The target is DNA polymerase III subunit chi from unclassified Gammaproteobacteria.

Target sequence: MTRVDFYVLPEGAAPMRFACDMAARILADQLNVHIHADSRADAVALDGMLWTFRDISFLPHALADDRTPDPAPIIIGWLGQAPTTDAVLINLSHELPDFAGGFRRVIEPVAASPEARAESRERYRQYRELGWELSSQQMDQDQGHANL

Starting binder: SEERERKYRELRRLALEMFRLGVSSKDKRAAFAEGRRAFRRNGSYSVEDLQKLIEKAKEVIEEVKRARQ

Structure prediction before any mutation:
Amino acid sequence: MTRVDFYVLPEGAAPMRFACDMAARILADQLNVHIHADSRADAVALDGMLWTFRDISFLPHALADDRTPDPAPIIIGWLGQAPTTDAVLINLSHELPDFAGGFRRVIEPVAASPEARAESRERYRQYRELGWELSSQQMDQDQGHANL
Amino acid sequence: SEERERKYRELRRLALEMFRLGVSSKDKRAAFAEGRRAFRRNGSYSVEDLQKLIEKAKEVIEEVKRARQ
């Protein structure tokens, strides 16, 4: 059963930065992470951010089209497919990918704009119709979940 | 730039190797403290900074491998 956790971000907080912080936390719990972006350009931007968002912490990550011999525990994708897994999906795209049901947990960051909030409410309704578990929380900090 | 991309590709390989060797977050924070200070000062990593990070990462990996013999 897939669980979807919505994180409503405060004004000024960037969903990509939140995704980096959350990916670091999830990896510290020894779970793999797939971050889904709208496009390759967004995935490349996120890849760069993972190197610099907390100074360099050497979080092992790769783009979905990387041809490394071993899979990285953090994968950034933008395609309509991902390897089947029971790990965590962080959705930074405007839509939920068809493969989302293969993940135990889906994280939905919600930017602090009326438009983003309206989109998230529609996706919330869609997930409810799928019978998935849902939660939502308002984030109080500009830095999201970062451990300082 | 192509040189920066090459450095990041190498860092990605080394990051994955440190992960597979089980290098803890605490040990990485200690080993790379100087790199973190450089980033905070300048807002970015220069090519020279990236090369120093690569060299430090290789040192960490070799120390772990030697300790396991």

All structures and effects described here come from comparing computed models of the complex, and none is measured.

Does the combination of Y8W, L16R and F19L leave binding unchanged?

Prediction: No, binding goes down, and the starting design remains the reference, the best so far. In its first helix, Y8 packs on the target's W51, L16 on D70 and A72, and F19 on L27, P60 and P73. The variant cannot be placed reliably, so its contacts are unknown and no single substitution can be blamed.

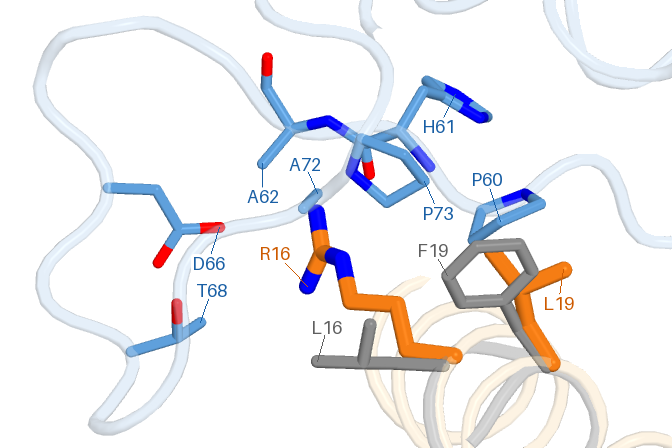
L16R and F19L, overlaid on the reference pose near target P60, A72 and P73, with old side chains gray, new ones orange and target residues blue. In every panel, a dashed line is a polar contact in that particular model; the description keeps to bonds found in a majority of the models.

Could I trouble you to assess whether A15I makes this a better or a worse binder?

Prediction: A better binder. In the first helix, A15 touches only the target's F58, while I15 also reaches W51 and P60. The larger branched side chain probably fills space among these nonpolar rings. Elsewhere, binder L16 gains target P60 and T68, and binder K28 hydrogen-bonds to the F58 backbone. Binder L11 and M18 lose F58, and binder R36 loses its packing on D55. The A15I design becomes the reference.

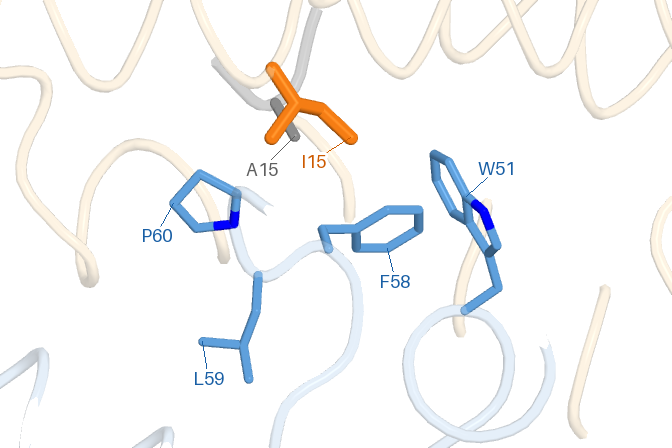
A15I with target W51, F58, L59 and P60.

Evaluate I15M with F32L: better binder, worse binder, or equivalent?

Prediction: A much worse binder, and both are dropped. I15 and the second helix's F32 both rest on target F58. Methionine is more flexible than isoleucine, and leucine lacks phenylalanine's flat ring, so either might loosen that packing. The variant has no dependable pose to check this against.

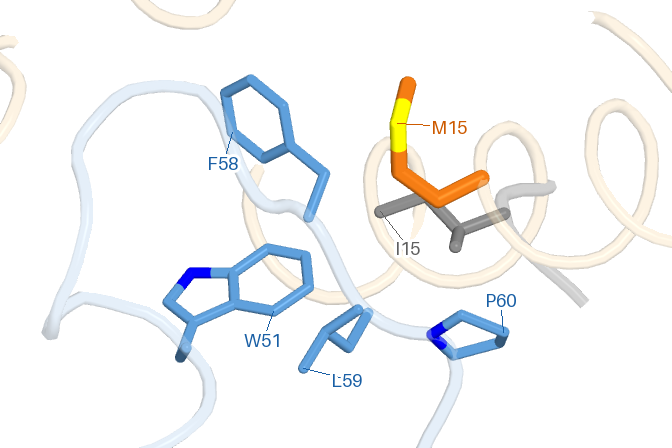
I15M with target W51, F58, L59 and P60.

Does Y8L with Y45H leave binding unchanged?

Prediction: No, binding drops sharply, and the reference stays. Binder Y8 lies against target W51, while Y45, in a binder loop, only grazes F58. Losing aromatic contact with W51 is a plausible cost, but the new arrangement is uncertain and the histidine could matter too.

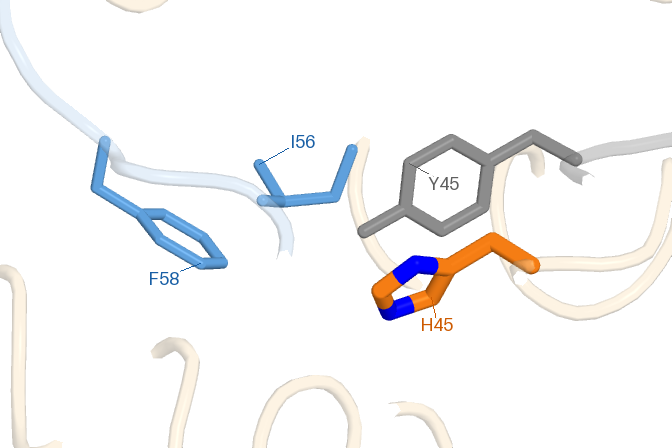
Y45H with target I56 and F58.

Would L11Q make this a better or a worse binder?

Prediction: A far worse binder, so L11 stays. This first-helix leucine packs on target W51, and with glutamine the model finds no convincing placement. A polar amide is probably a poor substitute for a hydrocarbon against the tryptophan ring.

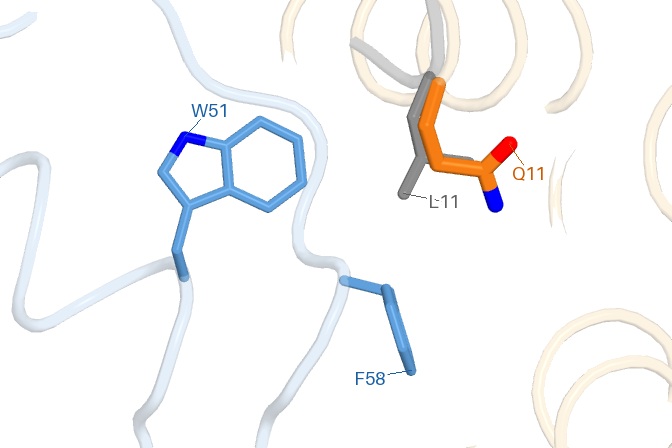
L11Q, overlaid on the reference pose, with target W51 and F58.

Evaluate I15W: better, worse, or equivalent?

Prediction: Much worse, and I15 is kept. Isoleucine sits among target W51, F58 and P60, whereas the tryptophan variant has no reliable pose. Since enlarging alanine helps and this further enlargement hurts, the site seems to have room for a medium side chain but not a rigid double ring.

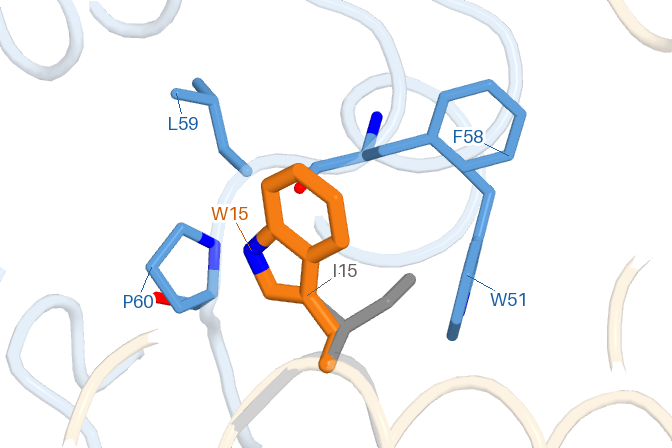
I15W, overlaid on the reference pose, with target W51, F58, L59 and P60.

Do Y8S, L16F and L53P together leave binding unchanged?

Prediction: No, binding falls steeply, and none is retained. Binder Y8 meets target W51, L16 meets P60, T68 and A72, and L53 meets F58 from the third helix. Serine offers little packing surface, phenylalanine adds bulk, and proline tends to break helices. Any of these could explain why the complex no longer models convincingly.

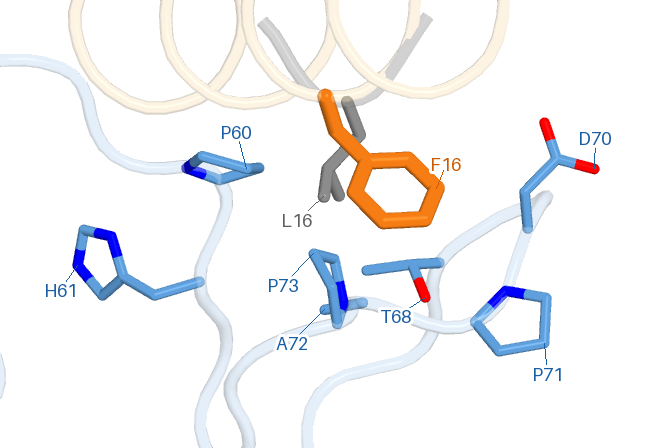
L16F, overlaid on the reference pose, with target P60, T68, D70 and A72.

Can you assess whether L11V makes a better or a worse binder?

Prediction: A far worse binder, leaving the reference as it is. Leucine's contact with target W51 again gives way to an uncertain pose. Valine is nonpolar, but it is shorter and less suited to a helix. Together with L11Q, this suggests that position 11 needs leucine's reach and shape as well as its hydrophobicity.

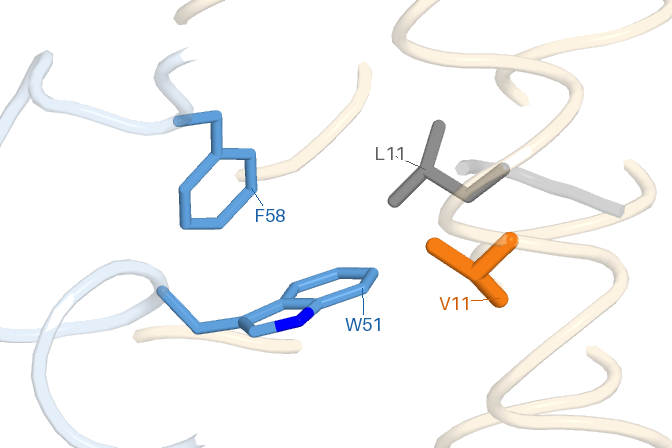
L11V with target W51 and F58.

Evaluate R12M, I15M and F32K together: better, worse, or equivalent?

Prediction: Much worse, and all are discarded. From the first helix, R12 forms salt bridges with target D47 and D66, packs on W51 and hydrogen-bonds to the H61 backbone. Methionine cannot supply that charge. The variant also alters I15's nonpolar packing and puts a charge where F32 meets target F58. It has no trustworthy pose, and these effects cannot be separated.

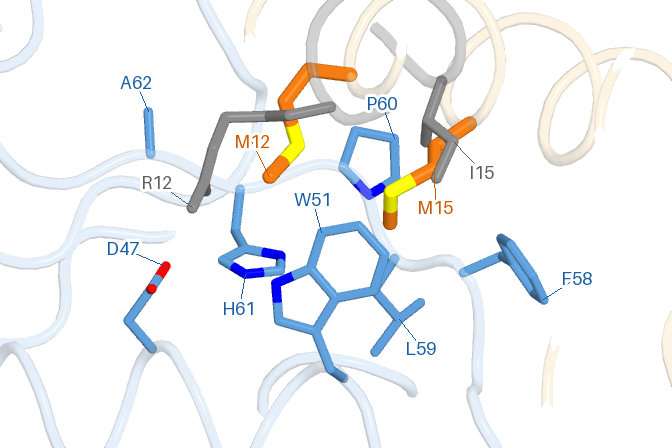
R12M and I15M with target D47, W51, F58, P60 and H61.

Does R12Y leave binding unchanged?

Prediction: No, binding goes down heavily, so R12 stays. This step isolates the arginine, and the complex cannot be modelled confidently without it. Tyrosine could in principle pack on target W51, but it cannot form salt bridges with D47 and D66, which is the likely problem.

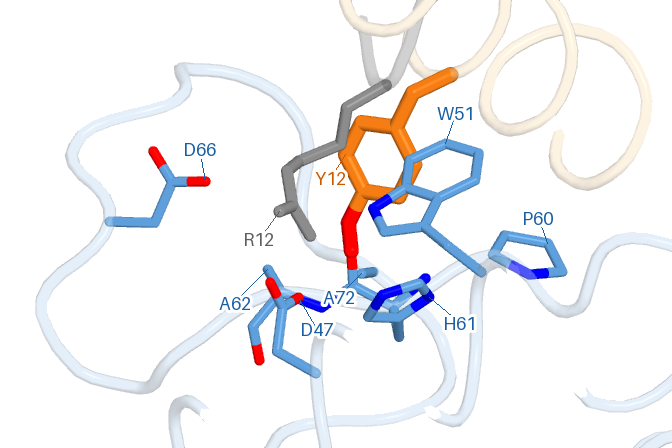
R12Y with target D47, W51, H61 and D66.

Would F19H, R29K and G35T together make a better or a worse binder?

Prediction: A better binder, and all three enter the reference. H19 keeps phenylalanine's contacts with target P60 and P73 but loses L27. In the second helix, K29 packs on target I56 and S57, where arginine has no steady partner. Position 35 makes no lasting contact as either glycine or threonine, and binder K28 stops packing on F58. The lysine's added packing may help, as may replacing a flexible glycine within a helix, but neither is tested alone.

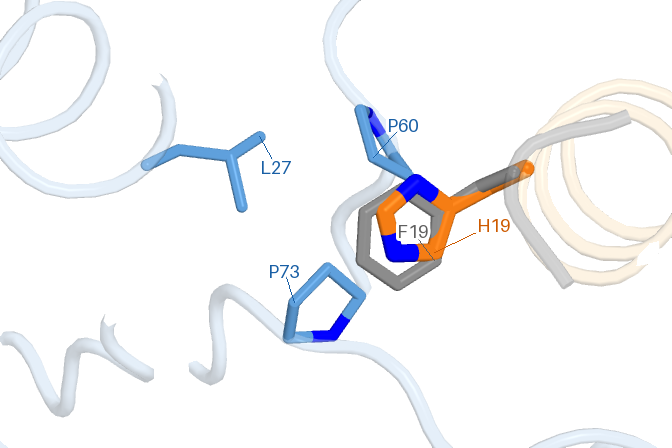
F19H with target L27, P60 and P73.

Evaluate R12K, L16I and F32W together: better, worse, or equivalent?

Prediction: Worse, so the reference holds. K12 keeps the salt bridges to target D47 and D66 and the packing on W51, H61 and A62, but loses arginine's hydrogen bonds to H61. I16 adds target D70 to leucine's contacts, W32 still meets F58, and binder R40 gains D55. The missing hydrogen bonds are a reasonable suspect, since lysine lacks arginine's broad array of donors, though the bulkier tryptophan may also cost something.

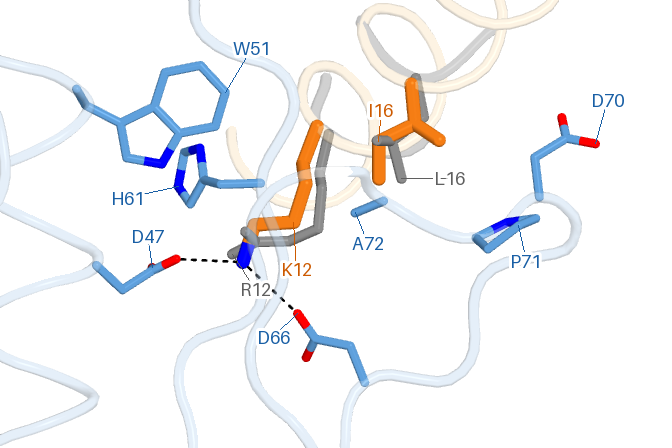
R12K and L16I with target D47, W51, H61, D66, D70 and A72.

Does R12I with F32Y leave binding unchanged?

Prediction: No, binding drops greatly, and neither is kept. No dependable pose emerges. Isoleucine can offer neither arginine's salt bridges to target D47 and D66 nor its hydrogen bonds to H61, consistent with the R12Y result. Tyrosine adds a hydroxyl to the ring that meets target F58, and its share of the loss is unknown.

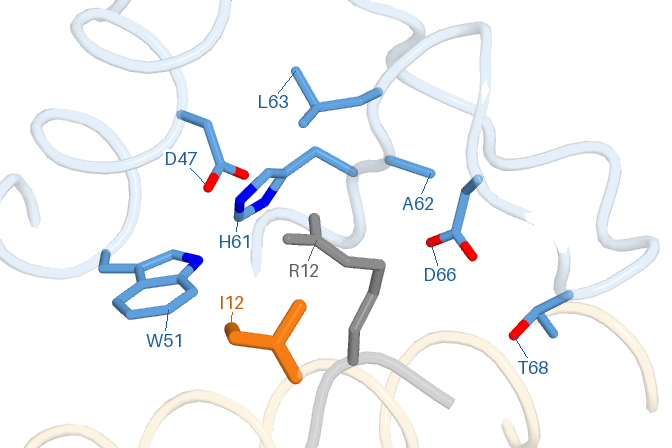
R12I with target D47, W51, H61 and D66.

Could you assess whether F39L makes a better or a worse binder?

Prediction: A better binder, and L39 joins the reference. In the binder's loop, F39 packs on target T52, while L39 only brushes I56. That alone does not explain a gain. However, binder Y45 now hydrogen-bonds to the backbone of target W51, so the smaller side chain may let the loop settle more favorably.

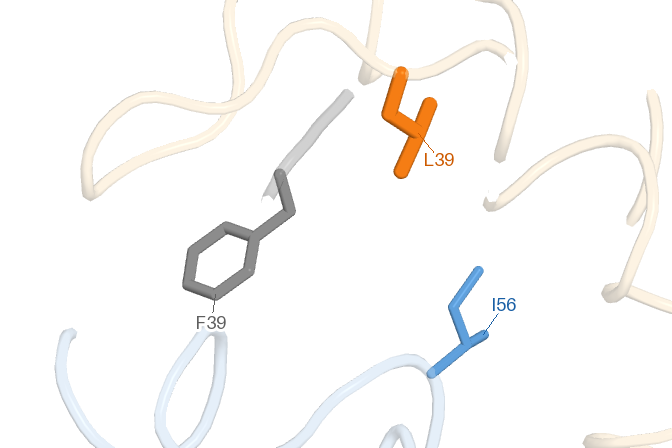
F39L near target I56, with the old binder overlaid on the new pose.

Evaluate R41D: better, worse, or equivalent?

Prediction: Worse, and R41 is retained. This loop arginine hydrogen-bonds to the backbone of target T52, whereas aspartate makes no steady contact. It is shorter, cannot donate the same bond, and may be repelled by the target's nearby D55.

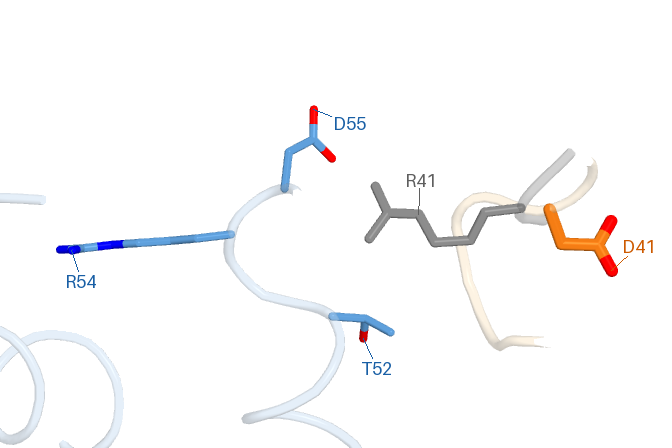
R41D with target T52, R54 and D55.

Does R12L leave binding unchanged?

Prediction: No, binding goes down sharply, and the reference stands. Arginine links target D47, D66 and the H61 backbone while packing on W51 and A62. The leucine variant cannot be positioned with confidence. Leucine suits helices well, so the likelier cause is the loss of charge and hydrogen bonding, which nonpolar packing apparently cannot replace.

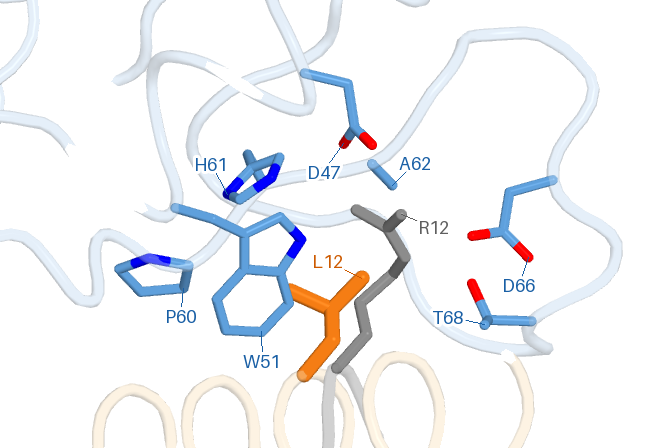
R12L with target D47, W51, H61, A62 and D66.

Would L16I with R36F make a better or a worse binder?

Prediction: A better binder, and both enter the reference. I16 keeps target P60, T68 and A72 and adds D70. In the second helix, F36 preserves arginine's packing on target D55 and I56 but gives up the salt bridge to D55. Binder R12 also gains packing on H61, and binder H19 reaches L27. Added packing may outweigh the lost charge pair. L16I also appears in the weaker variant with R12K and F32W, so its own contribution remains unsettled.

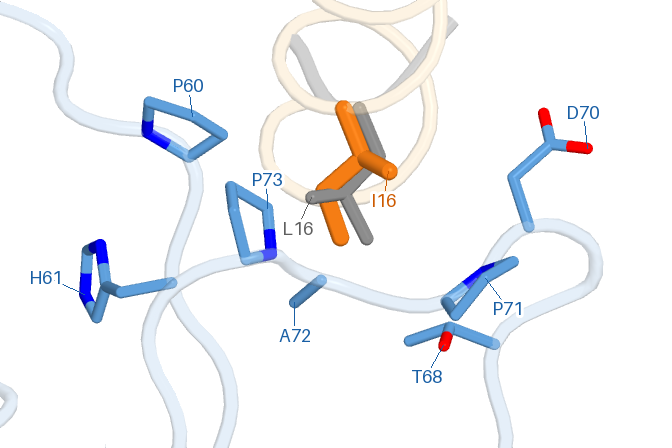
L16I with target P60, T68, D70 and A72.

This design is the best overall. It carries A15I, L16I, F19H, R29K, G35T, R36F and F39L, has a confidently modelled interface, and is predicted to bind far better than the start.

Final binder: SEERERKYRELRRLIIEMHRLGVSSKDKKAAFAETFRALRRNGSYSVEDLQKLIEKAKEVIEEVKRARQ

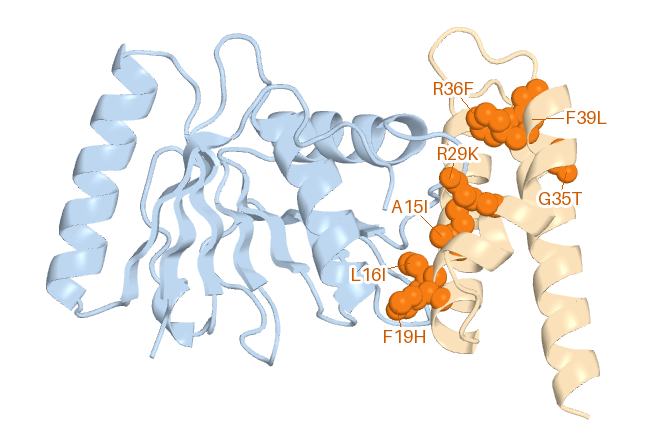
The final complex, with the target pale blue, the binder pale orange and side chains that differ from the start as orange spheres.

The predictions favor a binder that covers the target's W51, F58 and P60 with well-fitted nonpolar side chains. The clearest preferences are leucine at binder position 11 and isoleucine at 15. Binder Y8 also lies on W51, and F32 and L53 on F58, although these are only changed in combinations. Beside this patch, the predictions favor arginine at 12, which pairs with target D47 and D66 and bonds to the H61 backbone.

Around that core, the best model uses binder I16 and H19 against target P60 and its neighbors, R20 paired with D70, and K29 and F36 against I56, with K28 bonding to the S57 and F58 backbone. In the binder's loop, the predictions favor leucine over phenylalanine at 39 and arginine at 41, which finally pairs with target D55, while Y45 bonds to the W51 backbone. They disfavor an uncharged residue at 12, a polar or shortened one at 11, one as small as alanine or as large as tryptophan at 15, and an acidic one at 41.